Q: The target is a Zn-dependent protease with an MMP-like domain, and the binder is an antibody Fv.

Target: MPVRMSDDDFDGLVSDALDTIPAELTDAIDNVVILVEAHNPEAPDILGLYHGVALTSRDHDYGGFLPDTITIYREPILAMCHSREQVVHEVAVTVIHEIAHHFGIDDAWLHANGWG

Starting design: VH: QVQLQQSGPRLVRPSQTLSLTCAISGDSIRLGLKAWSWIRQSPSRGLEWLGRTQRTLKWFNDYAVSVKSRITVNPDTSRNQFTLQLNSVTPEDTALYYCARIDRFLDEPPSVVLHYWGQGTLVTVSS VL: QSALTQPASVSGSPGQSITISCTGTSSDIGRYNYVNWYQQHPDKAPKVLLYEVSKRPSGVSSRFSGSKSGNTASLTISGLQAEDQADYHCSSYNKDKKYVFGGGTKLTVL

Co-folded model of the target and the binder:
Amino acid sequence: MPVRMSDDDFDGLVSDALDTIPAELTDAIDNVVILVEAHNPEAPDILGLYHGVALTSRDHDYGGFLPDTITIYREPILAMCHSREQVVHEVAVTVIHEIAHHFGIDDAWLHANGWG
Amino acid sequence: QVQLQQSGPRLVRPSQTLSLTCAISGDSIRLGLKAWSWIRQSPSRGLEWLGRTQRTLKWFNDYAVSVKSRITVNPDTSRNQFTLQLNSVTPEDTALYYCARIDRFLDEPPSVVLHYWGQGTLVTVSS
Amino acid sequence: QSALTQPASVSGSPGQSITISCTGTSSDIGRYNYVNWYQQHPDKAPKVLLYEVSKRPSGVSSRFSGSKSGNTASLTISGLQAEDQADYHCSSYNKDKKYVFGGGTKLTVL
Repeated sequence: MPVRMSDDDFDGLVSDALDTIPAELTDAIDNVVILVEAHNPEAPDILGLYHGVALTSRDHDYGGFLPDTITIYREPILAMCHSREQVVHEVAVTVIHEIAHHFGIDDAWLHANGWG
Repeated sequence: QVQLQQSGPRLVRPSQTLSLTCAISGDSIRLGLKAWSWIRQSPSRGLEWLGRTQRTLKWFNDYAVSVKSRITVNPDTSRNQFTLQLNSVTPEDTALYYCARIDRFLDEPPSVVLHYWGQGTLVTVSS
Repeated sequence: QSALTQPASVSGSPGQSITISCTGTSSDIGRYNYVNWYQQHPDKAPKVLLYEVSKRPSGVSSRFSGSKSGNTASLTISGLQAEDQADYHCSSYNKDKKYVFGGGTKLTVL
């Protein structure tokens, strides 16, 4: 039974989820904007997507005005969750996995720190 | 309808901390492309952007160089508001203070516009 | 001192056109198109007139137009009306992701 909630309630749970992400990950990544959309039209099942250039390759002259983004897709996340607590957890996992995938962070590290 | 409602003292003594609050209705500070900003206006300096807070992976704050050592802008998601604290004020900090929402979009080119402003709070710094 | 330079005052008669300039450095204004213009009537908060040099928000008259050449942006008000009497502020979002403002221009409608 998928959980249902208002868009405002979902945004609140996303904010709660971001607060749970370990500081060692968030301190290494600056100026990443969090977006929420209903779904990705080209890949409706994905839960999140990182858009941008890796921090180590960022060109100061061009990339300074275009922040990297992580988009959280509301519909597929709600469809797989049965409680508000599950939504908070799934959003946090989604964000951490998008960060890890984009920056090449080891799956073993994620598992060892409870994010596998 | 987005509305920004300011509150706080209008008189502050030199060396004390100026504290103002901006309450948000018709929108939420919790997420989005929007940033939340403080601006002040005086006859000698005109409009002066002071700083902003924005929800990113962690709360992102950025401050004007002129006040960076004395300023804090804090979000309060539970009350849907944000605050300005300016430490160690002098009479030169006397100004009309505004809060405002910065609309930012990731579309090319990004739009960075102060669309919604609070009503303004005239703060006098004197003994 | 303001990062962007505007004339302190301009004046015009009803029906005329006037132009207000806004000049800065390459890093503050010249290299980027993030110039905004705000109108401020007495005892009121500023209201956005133009953004991204020349774009008008919904509800802003086409009498207000903007341009930028090199390090100078311009606001042009055509068909000047009595209610256009106000202060006008330019701003830019600069290379360092800071907002900078001009000193403001008082427009008097004669």

How does this design sit on the target?

A: Its CDR-H1 and CDR-H2 loops cover the helix carrying Asp8 to Asp19 and the neighbouring strand, Val32 to Val36. CDR-H3 and the light chain gather around the loop bearing Phe65, Leu66 and Pro67. H: and L: mark the binder's heavy and light chains, target residues have no prefix, and numbering is sequential along each chain. The structures, and whether binding rises, falls or holds, are computed rather than measured.

Q: Call the best design so far the parent. How would you describe the impact of H:Leu57Tyr on binding?

A: Strongly negative, by prediction. H:Leu57 nestles among Ile29, Val32, Ile34 and Ile99, while its backbone hydrogen-bonds to that of Val32. The variant cannot be placed reliably, but tyrosine is plausibly too bulky and polar for this hydrophobic pocket.

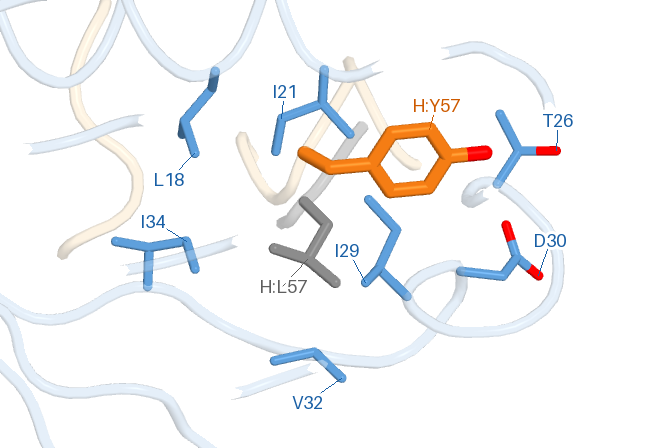
H:Leu57Tyr, with the old side chain gray, the new one orange, and target residues including Ile29, Val32 and Ile34 blue. These views use one predicted model apiece and draw its polar contacts as dashes; the text counts only contacts that most of the models share.

Q: What do H:Leu106Asp and L:Lys95Arg do to affinity?

A: Nothing meaningful; predicted affinity holds steady and the parent stays. H:Leu106 rests against Leu35, Pro67 and Thr69, whereas aspartate finds no lasting partner. Either residue at L:95 only grazes Phe65. Elsewhere, hydrogen bonds to the helix backbone disappear, while new packing against Thr26 and Leu66 may offset the losses.

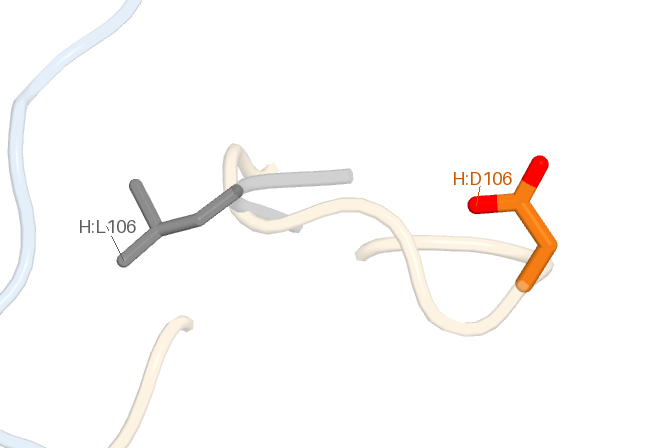
H:Leu106Asp, with the old binder laid onto the new pose and no target residue near enough to draw.

Q: True or false: H:Thr56Val with L:Lys97His would boost affinity.

A: False; predicted affinity drops sharply. In the parent, H:Thr56 lies against Val32 and L:Lys97 brushes Asn31. These modest contacts do not explain so large a loss, and the variant has no dependable pose to inspect.

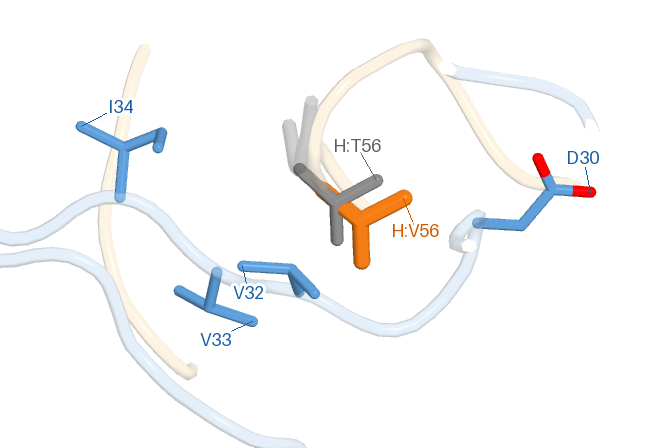
H:Thr56Val beside Asp30, Val32, Val33 and Ile34.

Q: Can the variant with H:Leu31Ser, H:Arg55Leu and L:Lys97Thr out-bind the parent?

A: No, it is predicted to fall far short, and its placement is uncertain. H:Leu31 normally covers Asp11, Val14 and Ile34. H:Arg55 hydrogen-bonds to Ser15, leans on Leu18 and forms a salt bridge with Asp19. Serine offers less hydrophobic surface, and leucine lacks arginine's polar tip. Both could loosen the hold on the helix, though the three mutations cannot be judged separately.

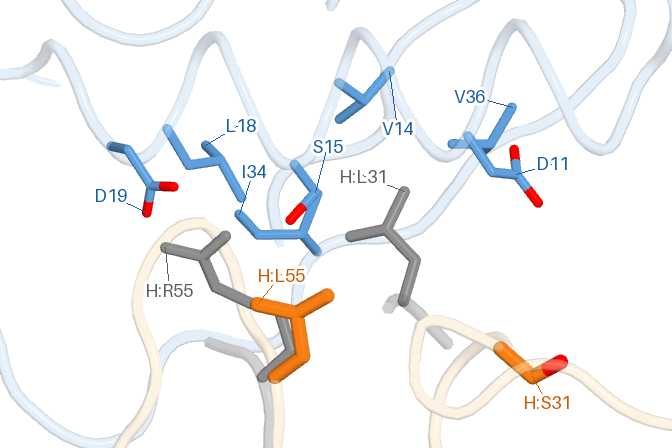
H:Arg55Leu and H:Leu31Ser, laid onto the parent's pose, near Asp11, Val14, Ser15, Leu18 and Asp19.

Q: Rate H:Arg55Gly plus L:Tyr32Arg as positive, negative or null for affinity.

A: Heavily negative in the prediction, with no trustworthy pose. Glycine removes the side chain that reaches Ser15 and Asp19, while L:Tyr32Arg puts a charge where an aromatic ring meets Phe65. Either could contribute.

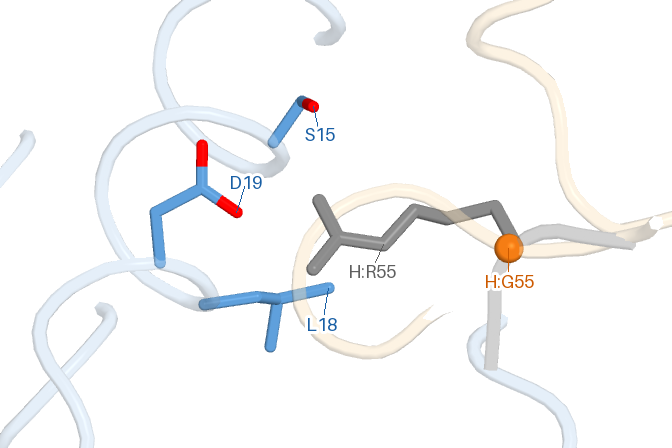
H:Arg55Gly, laid onto the parent's pose, with Ser15, Leu18 and Asp19.

Q: How would you describe the impact of H:Arg55Lys alone?

A: Negative for predicted binding. The variant's contacts are unresolved, but positive charge alone seems insufficient. Arginine's flat guanidinium group can donate hydrogen bonds in several directions, which probably serves Ser15 and Asp19 together better than lysine's amine can.

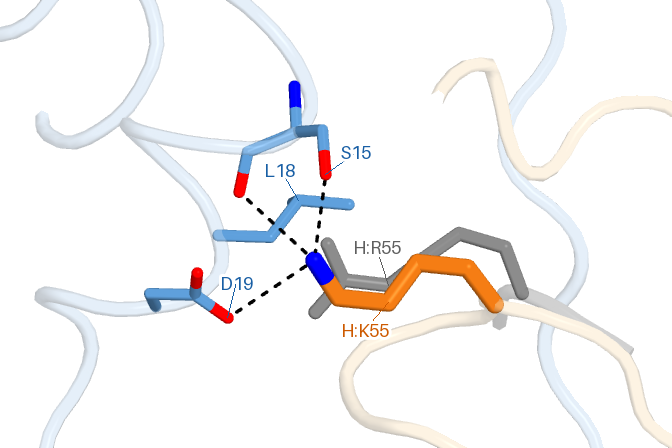
H:Arg55Lys beside Ser15, Leu18 and Asp19.

Q: What does H:Phe60Lys do to affinity?

A: It raises predicted affinity, and this variant becomes the parent. The phenylalanine has no consistent target contact, while lysine just reaches Asp30 and Asn31, where a positive charge may suit the acidic surface. Packing also appears between H:Leu57 and Thr26, H:Arg104 and Leu66, and L:Tyr32 and Asp61, although H:Arg55 loses a hydrogen bond to Ser15.

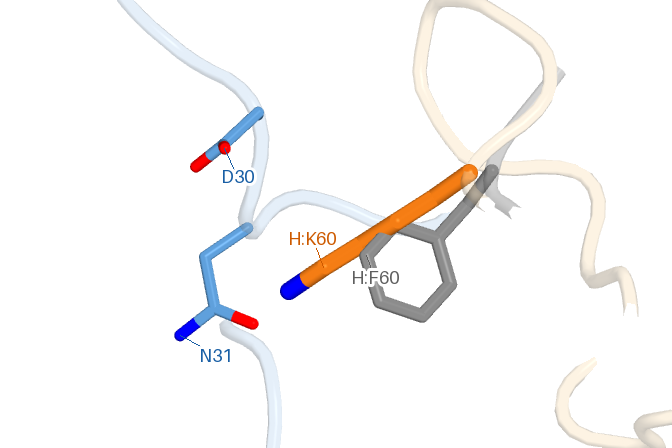
H:Phe60Lys next to Asp30 and Asn31.

Q: True or false: L:Tyr34Trp would strengthen binding.

A: False; modelled affinity stays level, so tyrosine remains. Both rings sit against Tyr62 and Phe65, and the larger one apparently adds little. Meanwhile H:Arg30 gains contact with Ser15, and H:Arg104 loses Leu66.

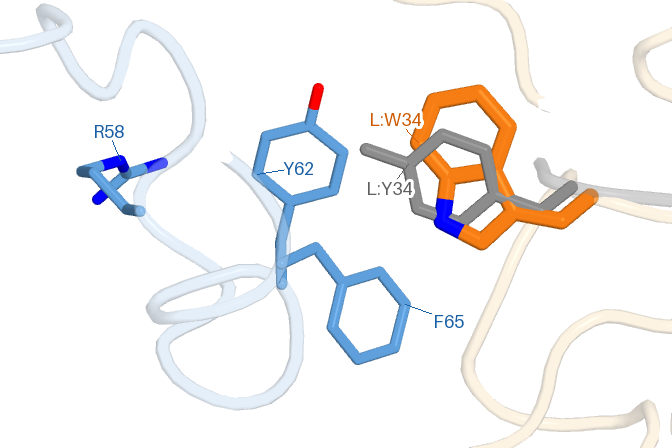
L:Tyr34Trp with Arg58, Tyr62 and Phe65.

Q: Can the H:Gly32Asn variant out-bind the parent?

A: No, it is expected to fall short. Both residues merely skim Val33, Ile34 and Leu35. H:Leu31 gains contact with Ile34, but H:Arg30 loses its hydrogen bond to the Asp8 backbone. Glycine may permit a loop shape that asparagine disturbs.

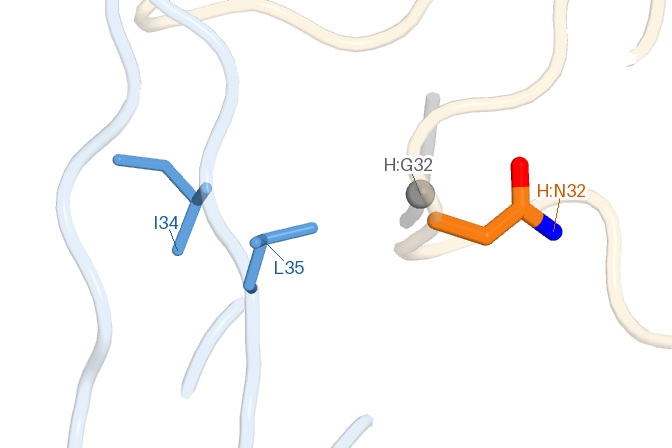
H:Gly32Asn alongside Ile34 and Leu35.

Q: Rate H:Gln54Trp, H:Thr56Arg and H:Lys58Asn together: positive, negative or null?

A: Negative, with a large predicted loss. In the parent, H:Gln54 grazes Val33, H:Thr56 meets Val32, and H:Lys58 pairs with Asp27. The variant has no reliable placement. Bulky tryptophan and arginine might crowd the strand, but no single mutation can be blamed.

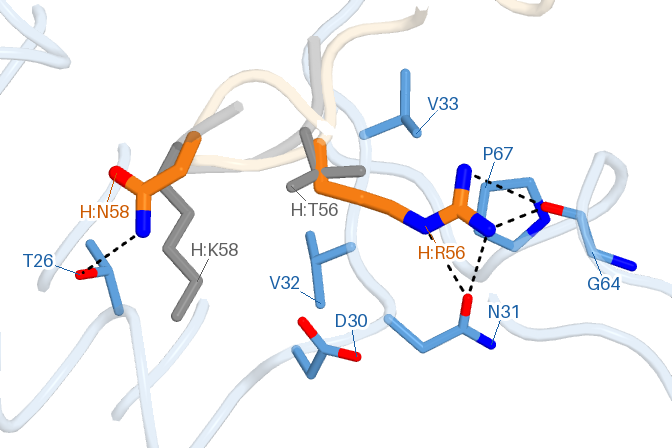
H:Thr56Arg and H:Lys58Asn amid target residues including Thr26, Asp30, Val32 and Val33.

Q: What is the impact of H:Lys58Ser with L:Lys97Gln?

A: Positive for computed binding, and both enter the parent. Serine gives up the Asp27 salt bridge and only brushes Thr26, while glutamine lies against Phe65 as the lysine does. The salt bridge thus looks dispensable, though these contacts leave the gain unexplained.

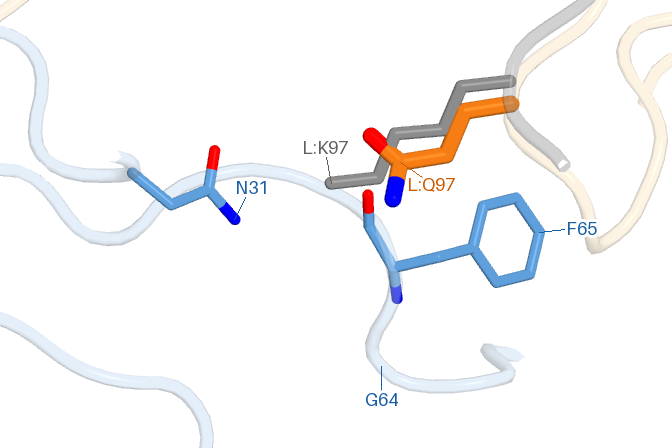
L:Lys97Gln near Asn31, Gly64 and Phe65.

Q: What do H:Leu33Thr, L:Tyr32Phe and L:Tyr34Asn do to affinity?

A: Predicted affinity hardly moves, so the parent stands. H:Leu33 covers Val33 and Leu35, whereas threonine just reaches Leu35. The ring at L:32 shifts from Asp61 and Phe65 to Tyr62, and L:34 trades Phe65 for a faint touch on Tyr62. New packing by H:Leu31 on Ile34, and by H:Leu106 on Val33 and Pro67, may compensate for the smaller side chains.

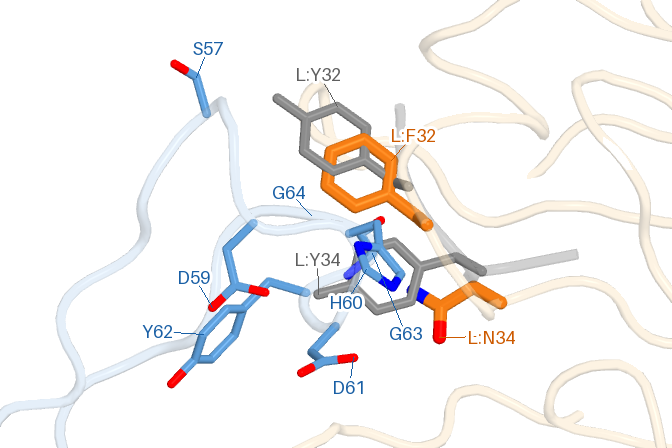
L:Tyr32Phe and L:Tyr34Asn by target residues including His60, Asp61 and Tyr62.

Q: True or false: H:Arg30Tyr with L:Arg31Phe would boost affinity.

A: False; computed affinity falls steeply. H:Arg30 holds Asp8 through a salt bridge and a hydrogen bond to its backbone. Tyrosine keeps the packing on Gly12 and Ser15 and adds Asp11, but makes neither polar link. Either residue at L:31 only skims His60 and Asp61. H:Leu31 also loses Val14, and L:Gln97 loses Phe65. Removing positive charges from beside an acidic target may hurt, though neither mutation is isolated.

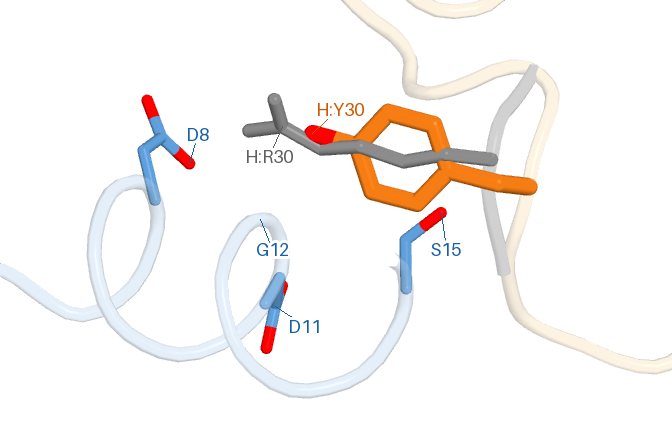
H:Arg30Tyr with Asp8, Asp11, Gly12 and Ser15.

Q: Can the variant with H:Arg104Tyr, L:Tyr93Ile and L:Gln97Lys out-bind the parent?

A: Yes, it is predicted to, and it becomes the parent. H:Tyr104 stays against Pro67 without arginine's hydrogen bond to that backbone, and L:Ile93 keeps the contact with Phe65. The restored L:Lys97 still meets Phe65 and adds a hydrogen bond to the Gly63 backbone. H:Leu106 gains Leu66, while H:Leu33 loses Val33. Aromatic rings often stack well on proline, and isoleucine suits a hydrophobic neighbour, but the credit belongs to the set.

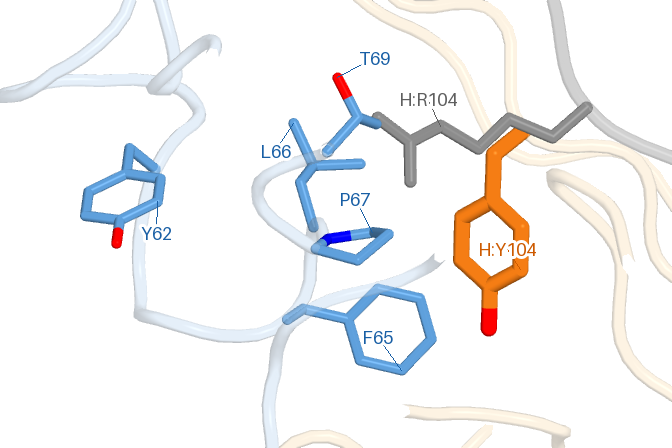
H:Arg104Tyr among Tyr62, Phe65, Leu66, Pro67 and Thr69.

Q: Rate H:Arg30Lys as positive, negative or null.

A: Null, by prediction, so arginine stays. Lysine loses the links to Asp8 and only brushes Gly12 and Ser15. Those links therefore seem unnecessary, and their loss alone cannot explain the H:Arg30Tyr variant. Keeping a positive charge near the acidic helix may be enough.

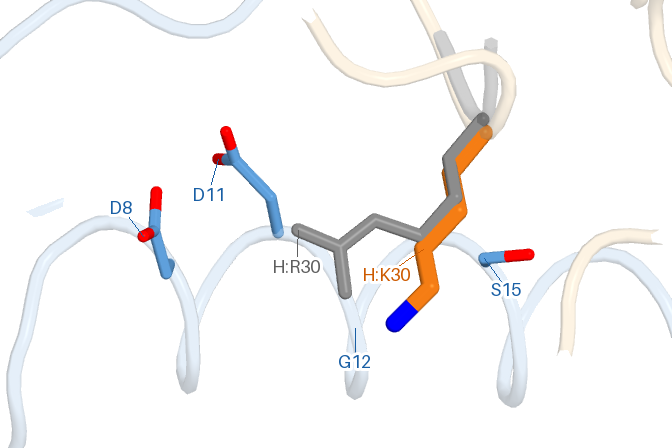
H:Arg30Lys with Asp8, Asp11, Gly12 and Ser15.

Q: Which design comes out best overall?

A: The one that differs from the start by H:Lys58Ser, H:Phe60Lys, H:Arg104Tyr and L:Tyr93Ile. It is predicted to bind far better, with a confidently modelled interface.

Its sequence: VH: QVQLQQSGPRLVRPSQTLSLTCAISGDSIRLGLKAWSWIRQSPSRGLEWLGRTQRTLSWKNDYAVSVKSRITVNPDTSRNQFTLQLNSVTPEDTALYYCARIDYFLDEPPSVVLHYWGQGTLVTVSS VL: QSALTQPASVSGSPGQSITISCTGTSSDIGRYNYVNWYQQHPDKAPKVLLYEVSKRPSGVSSRFSGSKSGNTASLTISGLQAEDQADYHCSSINKDKKYVFGGGTKLTVL

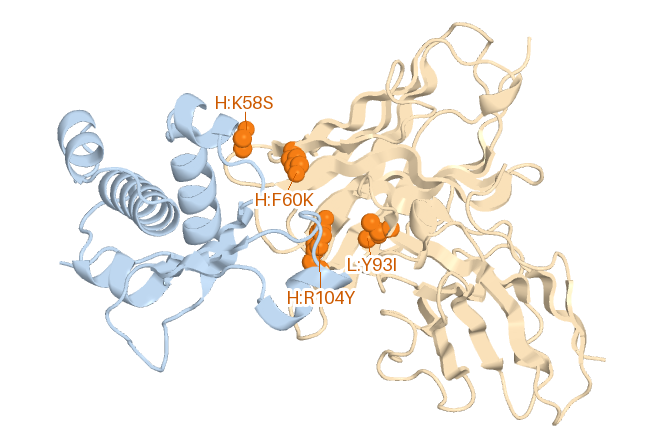
The whole final complex, with the target pale blue, the binder pale orange and side chains that differ from the start as orange spheres.

Q: What does this target want from a binder?

A: Along the helix and strand, the predictions favor leucine at H:57, fitted among Ile29, Val32 and Ile34, and arginine at H:55, engaging Ser15 and Asp19. Nearby they favor glycine at H:32 and lysine at H:60 facing Asp30. H:Leu31 covers Val14, and either arginine or lysine serves at H:30.

Around Phe65, Leu66 and Pro67, they favor largely hydrophobic packing, supplied by H:Tyr104, H:Leu106, H:Pro110, H:Val112 and L:Ile93, with L:Lys97 reaching the loop's backbone. This side tolerates some change, notably at H:106 and L:34.

They argue against tyrosine at H:57, asparagine at H:32, and replacing H:Arg55 even with lysine. Changes at H:56 and an aromatic at H:30 also look risky, though that evidence comes only from combined mutations.